Target, ChpC: MNQAVIEQDGMSRNTPANPTPDSLTGLLLPLSDRTLLLPNVAVAELIAYRNPQVAAGLPQWYLGQVAWRDLRLPLLSFEAASSGEQQPVLGSSARVVVINALGGRPHVKFLALLVQGIPRSVRLDANLAGTAAPLVALELAAVDIGGETARIPDLAGLEEKLADAGLI

Starting binder, a nanobody: QVQLVESGGALVQPGGSLRLSCAASGRAVSSLSIRWYRQAPGKEREWVAYIGSQPIYPLYEDSVKGRFTISRDDARNTVYLQMNSLKPEDTAVYYCAARRTGSSSGKDYWGQGTQVTVSS

Modelled complex:
């Protein structure tokens, strides 16, 4: 099954783009040490954690590959890629979030992120409050939303990190 | 390298308006996430506004929402901060900062700042 079938399932449509509410829904992705905020449309699917296929010599932030539909996707630790530190300890609530790749590489349509729980839906609107929390690598902004501080990730930067490492 | 130059700071009366500019060189503003900060005398630098790549809307600090608008002009490679209904507490040096979108580094590039003074 190719990527076009997945897009027909509602990721991209020929019908007129229209409801502002769907484009304004965000997801809070719980990581081990922070929360990421993504627009809902950036996420293709939430799936159960399964041990990735690993190989020797990989960076700590590259956890291996996971099967998703008829694809094999890189499974990444955002926090390890951001901090340069070890992989997070897996919690009992670990999940995998499949995200749409933004780098424009024809053969890289999706990436996978390790998360430590079920993403929570939140509403995004013009009243979303930014905050002055210090930013680290792969972070673009910080916001106060849903009773917590979340980080807007640079997922294109994460994909570039994969490319620089020769992993895609 | 990214270089940023702020301009447009001035003395204005309360209730007045002012537009700050953050002119970028070295990279297109469409490939940058741009944040405005301000620092009042004797205070810590605080974040004011953010504009970046889609699909997140621009972000604002609570005290400026509805009064300030951040925008981007790709043709002039410049980000603007339109400030309306200015108050004395908006007095500060305003800085823009950029981070390259799609870079794995956490490097920020800063402008030199522009002074905004709101007083009667």
């Amino acid at each position: 099954m190719n990527q076009a079938v997945i897009e027909q399932d509602g990721m991209s449509r020929n019908t007129p783009a229209n409801p502002t509410p769907d484009s304004l829904t965000g997801l809070l992705l719980p990581l081990s040490d922070r929360t990421l905020l993504l627009p809902n449309v950036a996420v293709a699917e939430l799936i159960a954690y399964r041990n990735p296929q690993v190989a020797a010599g990989l960076p700590q932030w590259y956890l291996g590959q996971v099967a998703w539909r008829d694809l094999r996707l890189p499974l990444l630790s955002f926090e390890a890629a951001s901090s340069g530190e070890q992989q997070p300890v897996l919690g009992s609530s670990a999940r995998v979030v499949v995200i749409n790749a933004l780098g424009g590489r024809p053969h890289v349509k999706f990436l996978a992120l390790l998360v430590q729980g079920i993403p929570r839906s939140v509403r995004l609107d013009a009243n979303l409050a930014g905050t002055a929390a210090p930013l680290v690598a792969l972070e673009l902004a910080a916001v106060d939303i849903g009773g917590e501080t979340a980080r807007i990730p640079d997922l294109a930067g994460l994909e570039e990190k994969l490319a620089d490492a020769g992993l895609i | 390298q990214v270089q940023l130059v702020e301009s447009g700071g001035a003395l204005v009366q309360p209730g007045g308006s002012l537009r700050l500019s953050c002119a970028a060189s070295g990279r297109a503003v469409s490939s940058l996430s741009i944040r405005w900060y301000r620092q009042a005398p004797g205070k810590e630098r605080e974040w004011v506004a953010y504009i970046g790549s889609q699909p997140i809307y621009p972000l604002y600090e609570d005290s400026v929402k509805g009064r300030f608008t951040i925008s981007r002009d790709d043709a002039r490679n410049t980000v603007y901060l339109q400030m309306n209904s200015l108050k004395p507490e908006d007095t500060a040096v305003y800085y823009c900062a950029a981070r390259r979108t799609g870079s794995s580094s956490g490097k920020d590039y800063w402008g030199q700042g522009t002074q905004v003074t709101v007083s009667s």

The site on ChpC centred on a strand carrying L140, A141 and V143, together with the preceding loop and nearby I152, D154 and K161. The nanobody's CDR2 covered much of the nonpolar surface, its framework met the loop, R35 of CDR1 rested on target L135, and CDR3 supplied hydrogen bonds. Numbering is sequential along each chain and follows no antibody scheme. All structures and binding effects described here were computed, and none was measured.

In trial 1, Y57→P pushed predicted binding sharply upward. In CDR2, the tyrosine had leaned on target L24, whereas proline sat against target L124 and D125. Binder Q54 also gained a hydrogen bond to the backbone of target P153, and binder R99 reached target L140. Proline restricts the backbone, so it may have held CDR2 in a shape suited to the site. This variant became the working design.

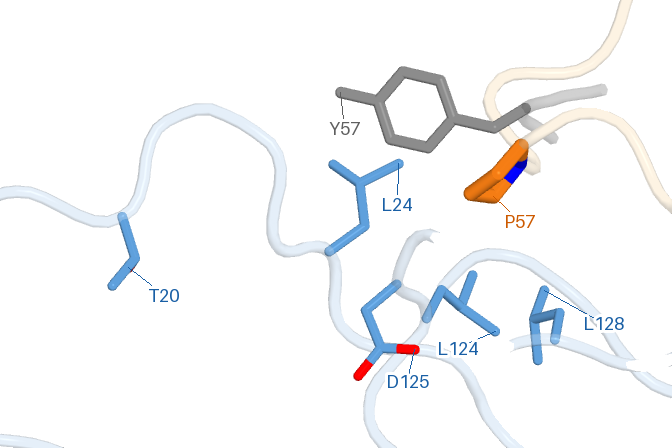
Y57→P is shown near L24, L124 and D125, with the old side chain gray, the new one orange and these target residues blue. In every panel, a dashed line is a polar contact in that particular model; the description keeps to bonds found in a majority of the models.

Swapped into the working design in trial 2, T101→I boosted modelled binding. The CDR3 threonine had only grazed target D154 and A156, while isoleucine settled against target L140. Pairing two nonpolar side chains plausibly outweighed the loss of the hydrogen bond from binder Q54. The replacement was carried forward.

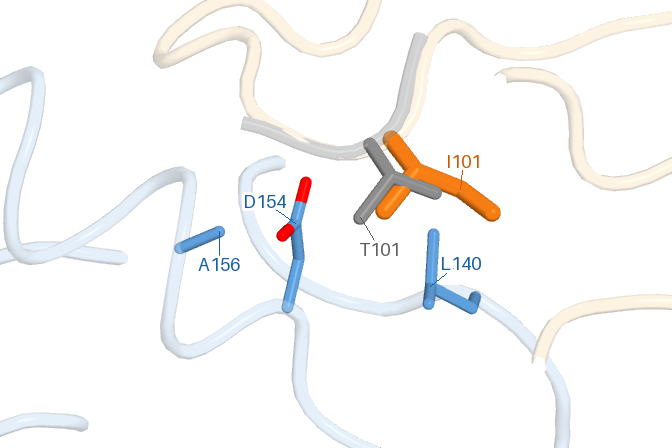
T101→I is shown with target L140, D154 and A156.

In trial 3, P57→Q appeared to impair computed binding. The proline by now rested on target L128, and glutamine found no lasting contact. A flexible polar side chain offered neither the ring's compact nonpolar surface nor its hold on the backbone. Proline stayed.

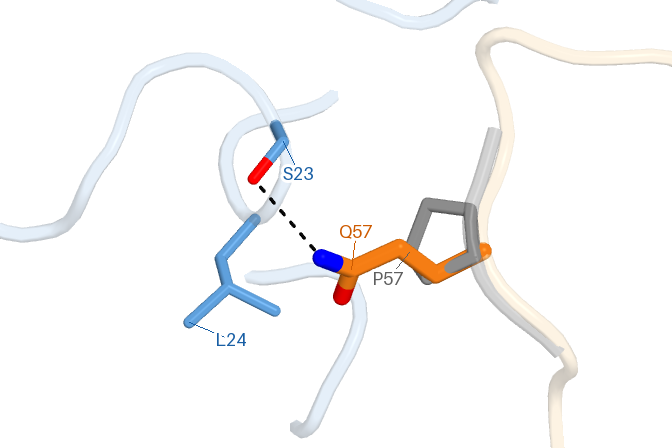
P57→Q is shown near target S23 and L24, with the old binder laid onto the new pose.

Trial 4 assessed R99→K, whose predicted binding was on par with that of the working design. The CDR3 arginine had hydrogen-bonded to the backbone of target V136 and E139 and lain against L140; lysine only brushed this region. Binder R35 and I101 lost their packing, but binder S104 gained contact with target E160 and a hydrogen bond to target D164, perhaps compensating. Arginine was retained.

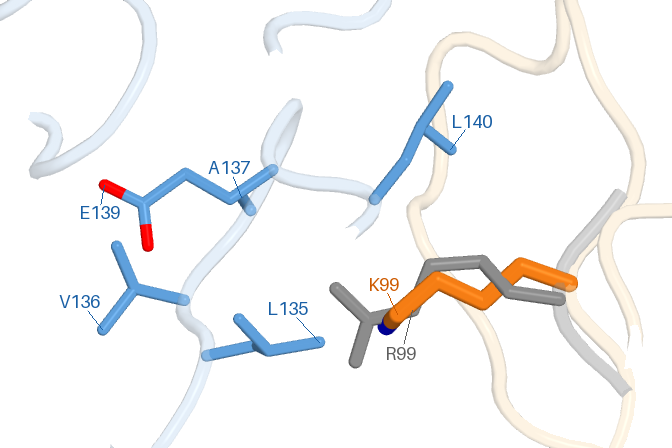
R99→K is shown with target L135, V136, E139 and L140.

Modelled binding after G102→D, in trial 5, was worse than that of the working design. The backbone of this CDR3 glycine had hydrogen-bonded to target D154. Aspartate lost that bond and brought a negative charge near target D154 and E160, which may have repelled it. A new backbone hydrogen bond between binder I101 and target G157 did not make up the difference.

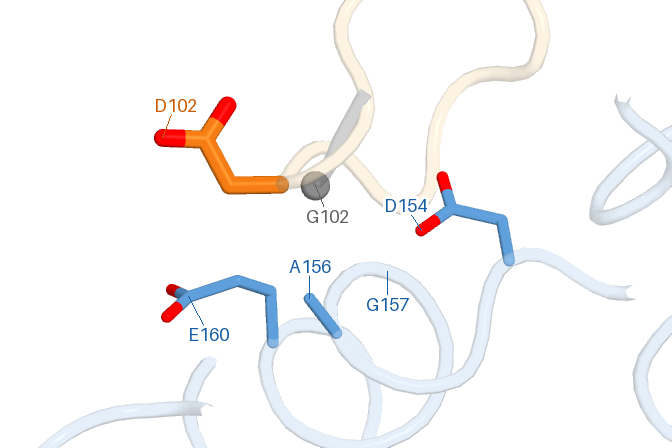
G102→D is shown among target D154, A156, G157 and E160.

In trial 6, G102→L pushed predicted binding downward. Leucine reached target K161, but the hydrogen bond to target D154 disappeared, as did the contacts of binder I101 and S104. Since leucine is neutral, charge alone could not explain the preference at this position.

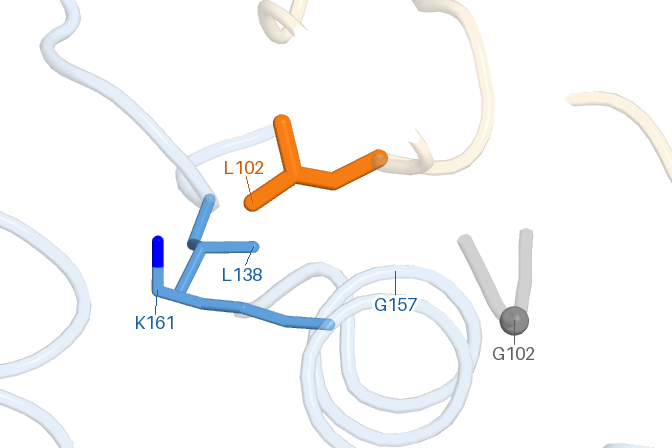
G102→L is shown near target L138, G157 and K161, with the old binder overlaid on the new pose.

Introduced in trial 7, G102→N severely impaired computed binding. Asparagine kept the backbone bond to target D154 and touched target A156, although binder I101 again left target L140. These contacts did not explain the size of the drop. Taken together, the three replacements suggested that the loop needed glycine's small size or backbone freedom, and glycine remained.

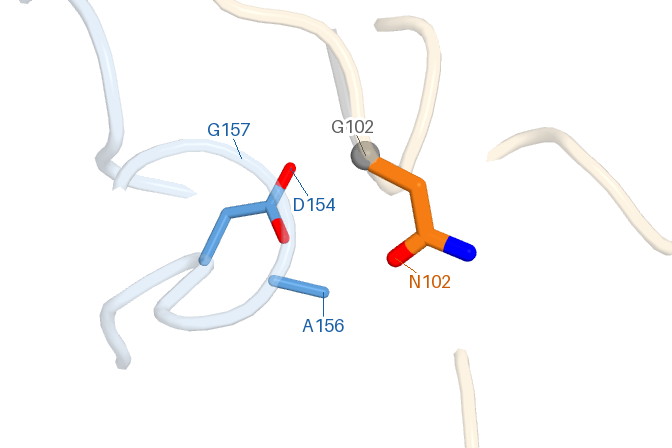
G102→N is shown beside target D154, A156 and G157.

In trial 8, G106→M appeared to weaken predicted binding. This CDR3 glycine had scarcely met target A137, whereas methionine lay against both V136 and A137. Binder I56 also reached target L37, and binder S104 hydrogen-bonded to target D164. The added contacts left the decline unexplained, though a cost in loop shape was possible. Methionine was not kept.

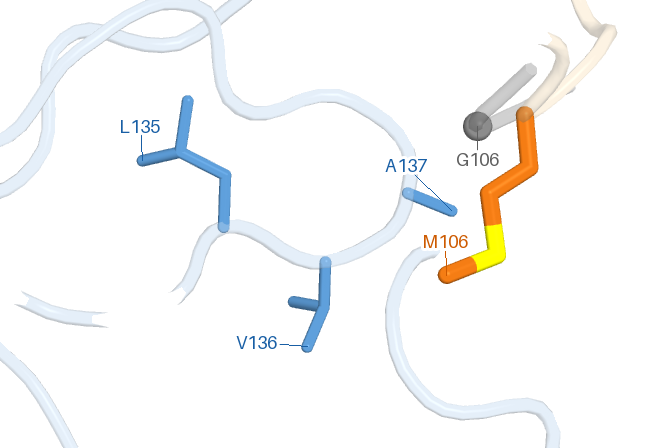
G106→M is shown with target L135, V136 and A137.

Trial 9 concerned I56→N, and its modelled binding was far weaker than that of the working design. In CDR2, isoleucine had fitted against target P39 and I152, which asparagine merely skimmed, and binder Y50 lost contact with target L140. An amide is probably a poor match for such a nonpolar patch, where it would shed water without finding new partners. Isoleucine stayed.

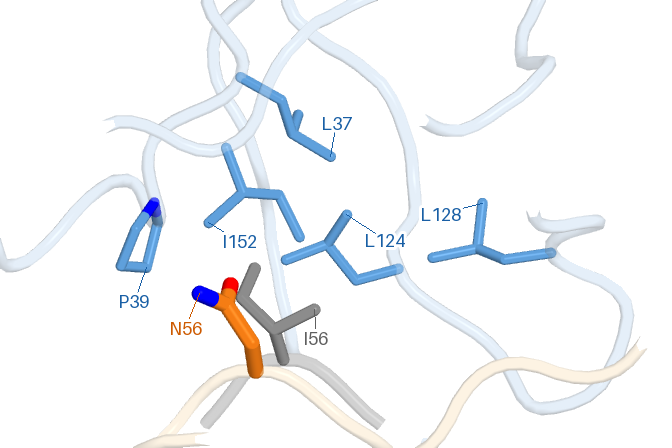
I56→N is shown near target P39, L124 and I152.

Predicted binding after P57→Y, in trial 10, was far worse than that of the working design. The restored tyrosine touched target L124 and D125 in place of L128, and binder I101 lost target L140. Proline had made those same L124 and D125 contacts in trial 1, so touching them was unlikely to be the source of its advantage.

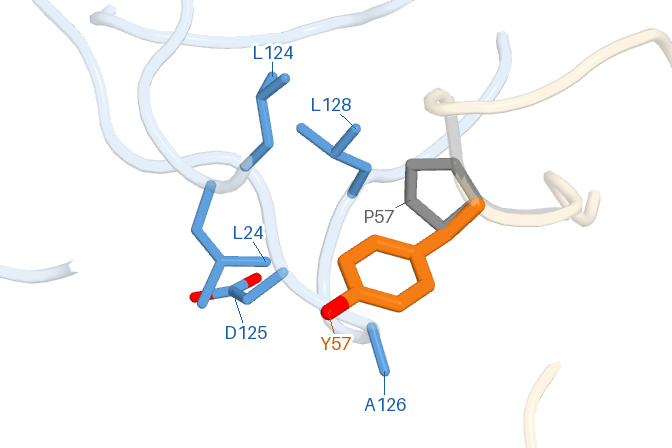
P57→Y is shown with target L124, D125 and L128.

In trial 11, P57→V drove computed binding steeply downward. Valine gave up the contact with target L128 and made no stable substitute. Being small and nonpolar was evidently insufficient. With glutamine, tyrosine and valine all behind it, proline remained, most likely favored for the geometry of its ring.

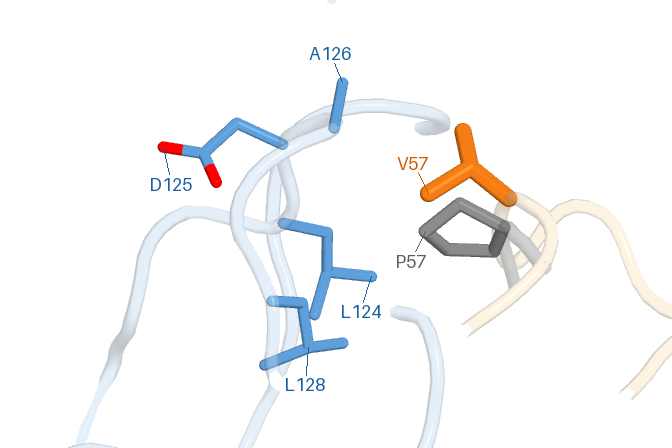
P57→V is shown near target L124, D125, A126 and L128.

Placed in the working design in trial 12, S103→T left predicted binding essentially unaltered. Both side chains at this CDR3 position made only glancing contact with target L138, D154 and G157, so the extra methyl group apparently had little to gain or disturb. Serine was kept.

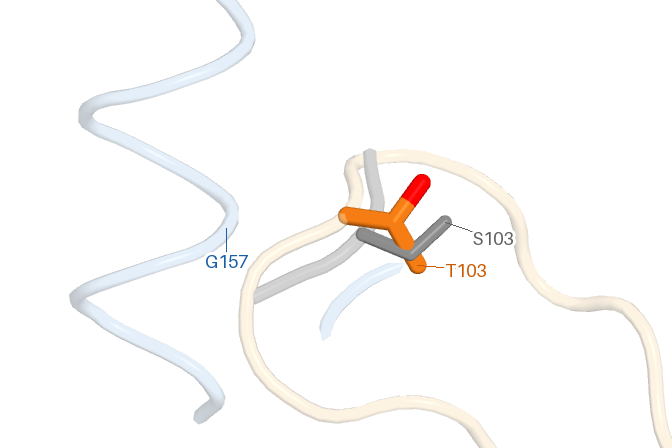
S103→T is shown beside target G157.

In trial 13, Y50→F appeared to impair modelled binding greatly. The CDR2 tyrosine had covered target L140 and A141. With phenylalanine, the nanobody took a different pose, and the ring met target H107 and I168. The missing hydroxyl may have helped position the original interface, although no hydrogen bond from it to the target was evident. Tyrosine stayed.

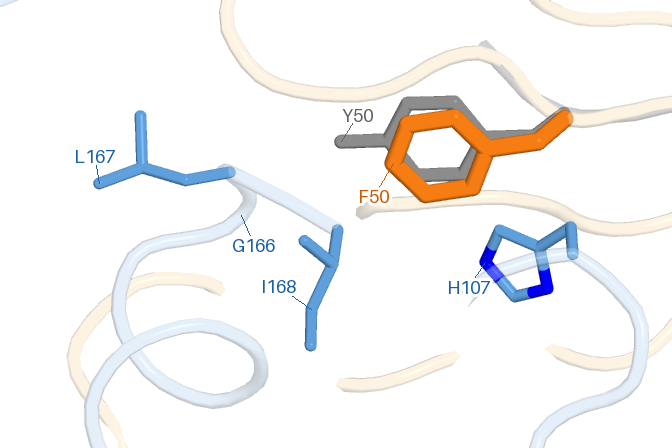
Y50→F is shown near target H107 and I168, with the old binder laid onto the new pose.

Trial 14 assessed L59→W, whose predicted binding was far weaker than that of the working design. This CDR2 leucine had nestled against target L128, G130 and V143. Tryptophan traded G130 for target A141 and I152, and binder R99 and S103 gained contacts, but binder Y50 lost target L140. The large ring may have crowded its neighbours, and it was not retained.

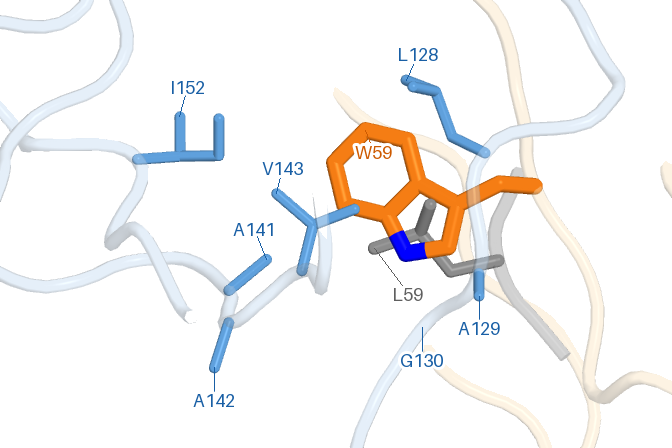
L59→W is shown among target L128, G130, A141, V143 and I152.

Computed binding after R35→F, in trial 15, fell far below that of the working design. Phenylalanine kept this CDR1 position's contact with target L135 and added L140, while binder Y50 lost its own hold on L140. That loss had also accompanied the large drops with I56→N and L59→W, suggesting, without proving, that the pairing mattered. Arginine remained.

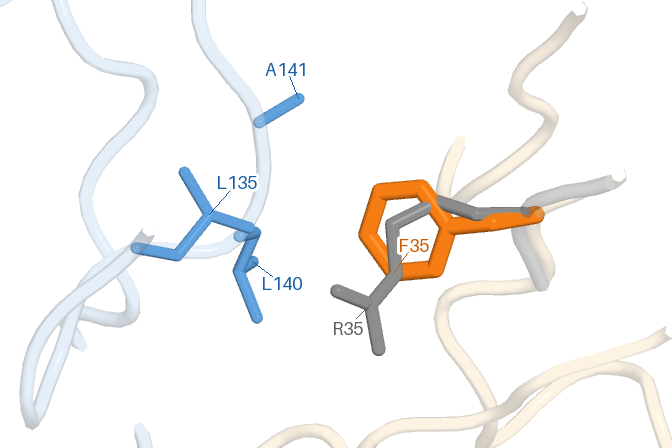
R35→F is shown with target L135, L140 and A141.

In trial 16, S53→P pushed predicted binding strongly upward. The CDR2 serine had made no persistent contact, whereas proline lay against target L140. Binder I56 gained target L124, and binder I101 lost L140. The ring probably both covered nonpolar surface and stiffened the loop. The replacement was carried forward.

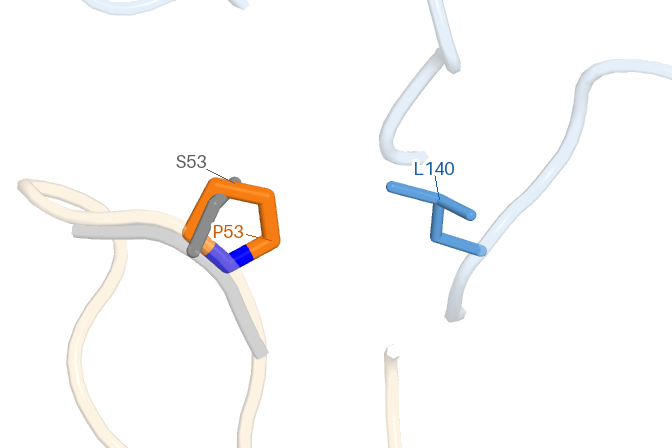
S53→P is shown beside target L140.

The best design overall was S53→P/Y57→P/T101→I, predicted to bind far better than the start and modelled with a confident interface.

Its sequence: QVQLVESGGALVQPGGSLRLSCAASGRAVSSLSIRWYRQAPGKEREWVAYIGPQPIPPLYEDSVKGRFTISRDDARNTVYLQMNSLKPEDTAVYYCAARRIGSSSGKDYWGQGTQVTVSS

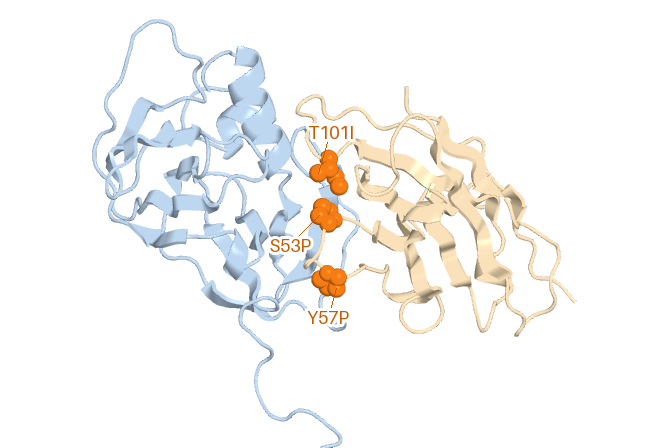
The final complex is shown with ChpC pale blue, the nanobody pale orange and the side chains of S53→P/Y57→P/T101→I as orange spheres.

Against ChpC, the predictions favored a closely fitted, largely nonpolar CDR2: prolines at binder 53 and 57 on target L140 and L128, isoleucine at 56 on target P39, L124 and I152, leucine at 59 on target L128 and V143, and tyrosine at 50 over target L140 and A141. Beside it, arginine was preferred at binder 35, while framework W47 and K65, never varied, held the target loop. In CDR3, the predictions favored glycine at 102, its backbone bonded to target D154, glycine at 106, and isoleucine at 101, although that residue's packing did not persist. Binder 99 tolerated lysine and 103 tolerated threonine.

The predictions disfavored replacing either glycine or P57, putting an amide at 56, removing the hydroxyl at 50, and placing aromatic bulk at 35 or 59. Extra contacts alone were a poor guide, and several of the largest predicted losses came when binder Y50 left target L140.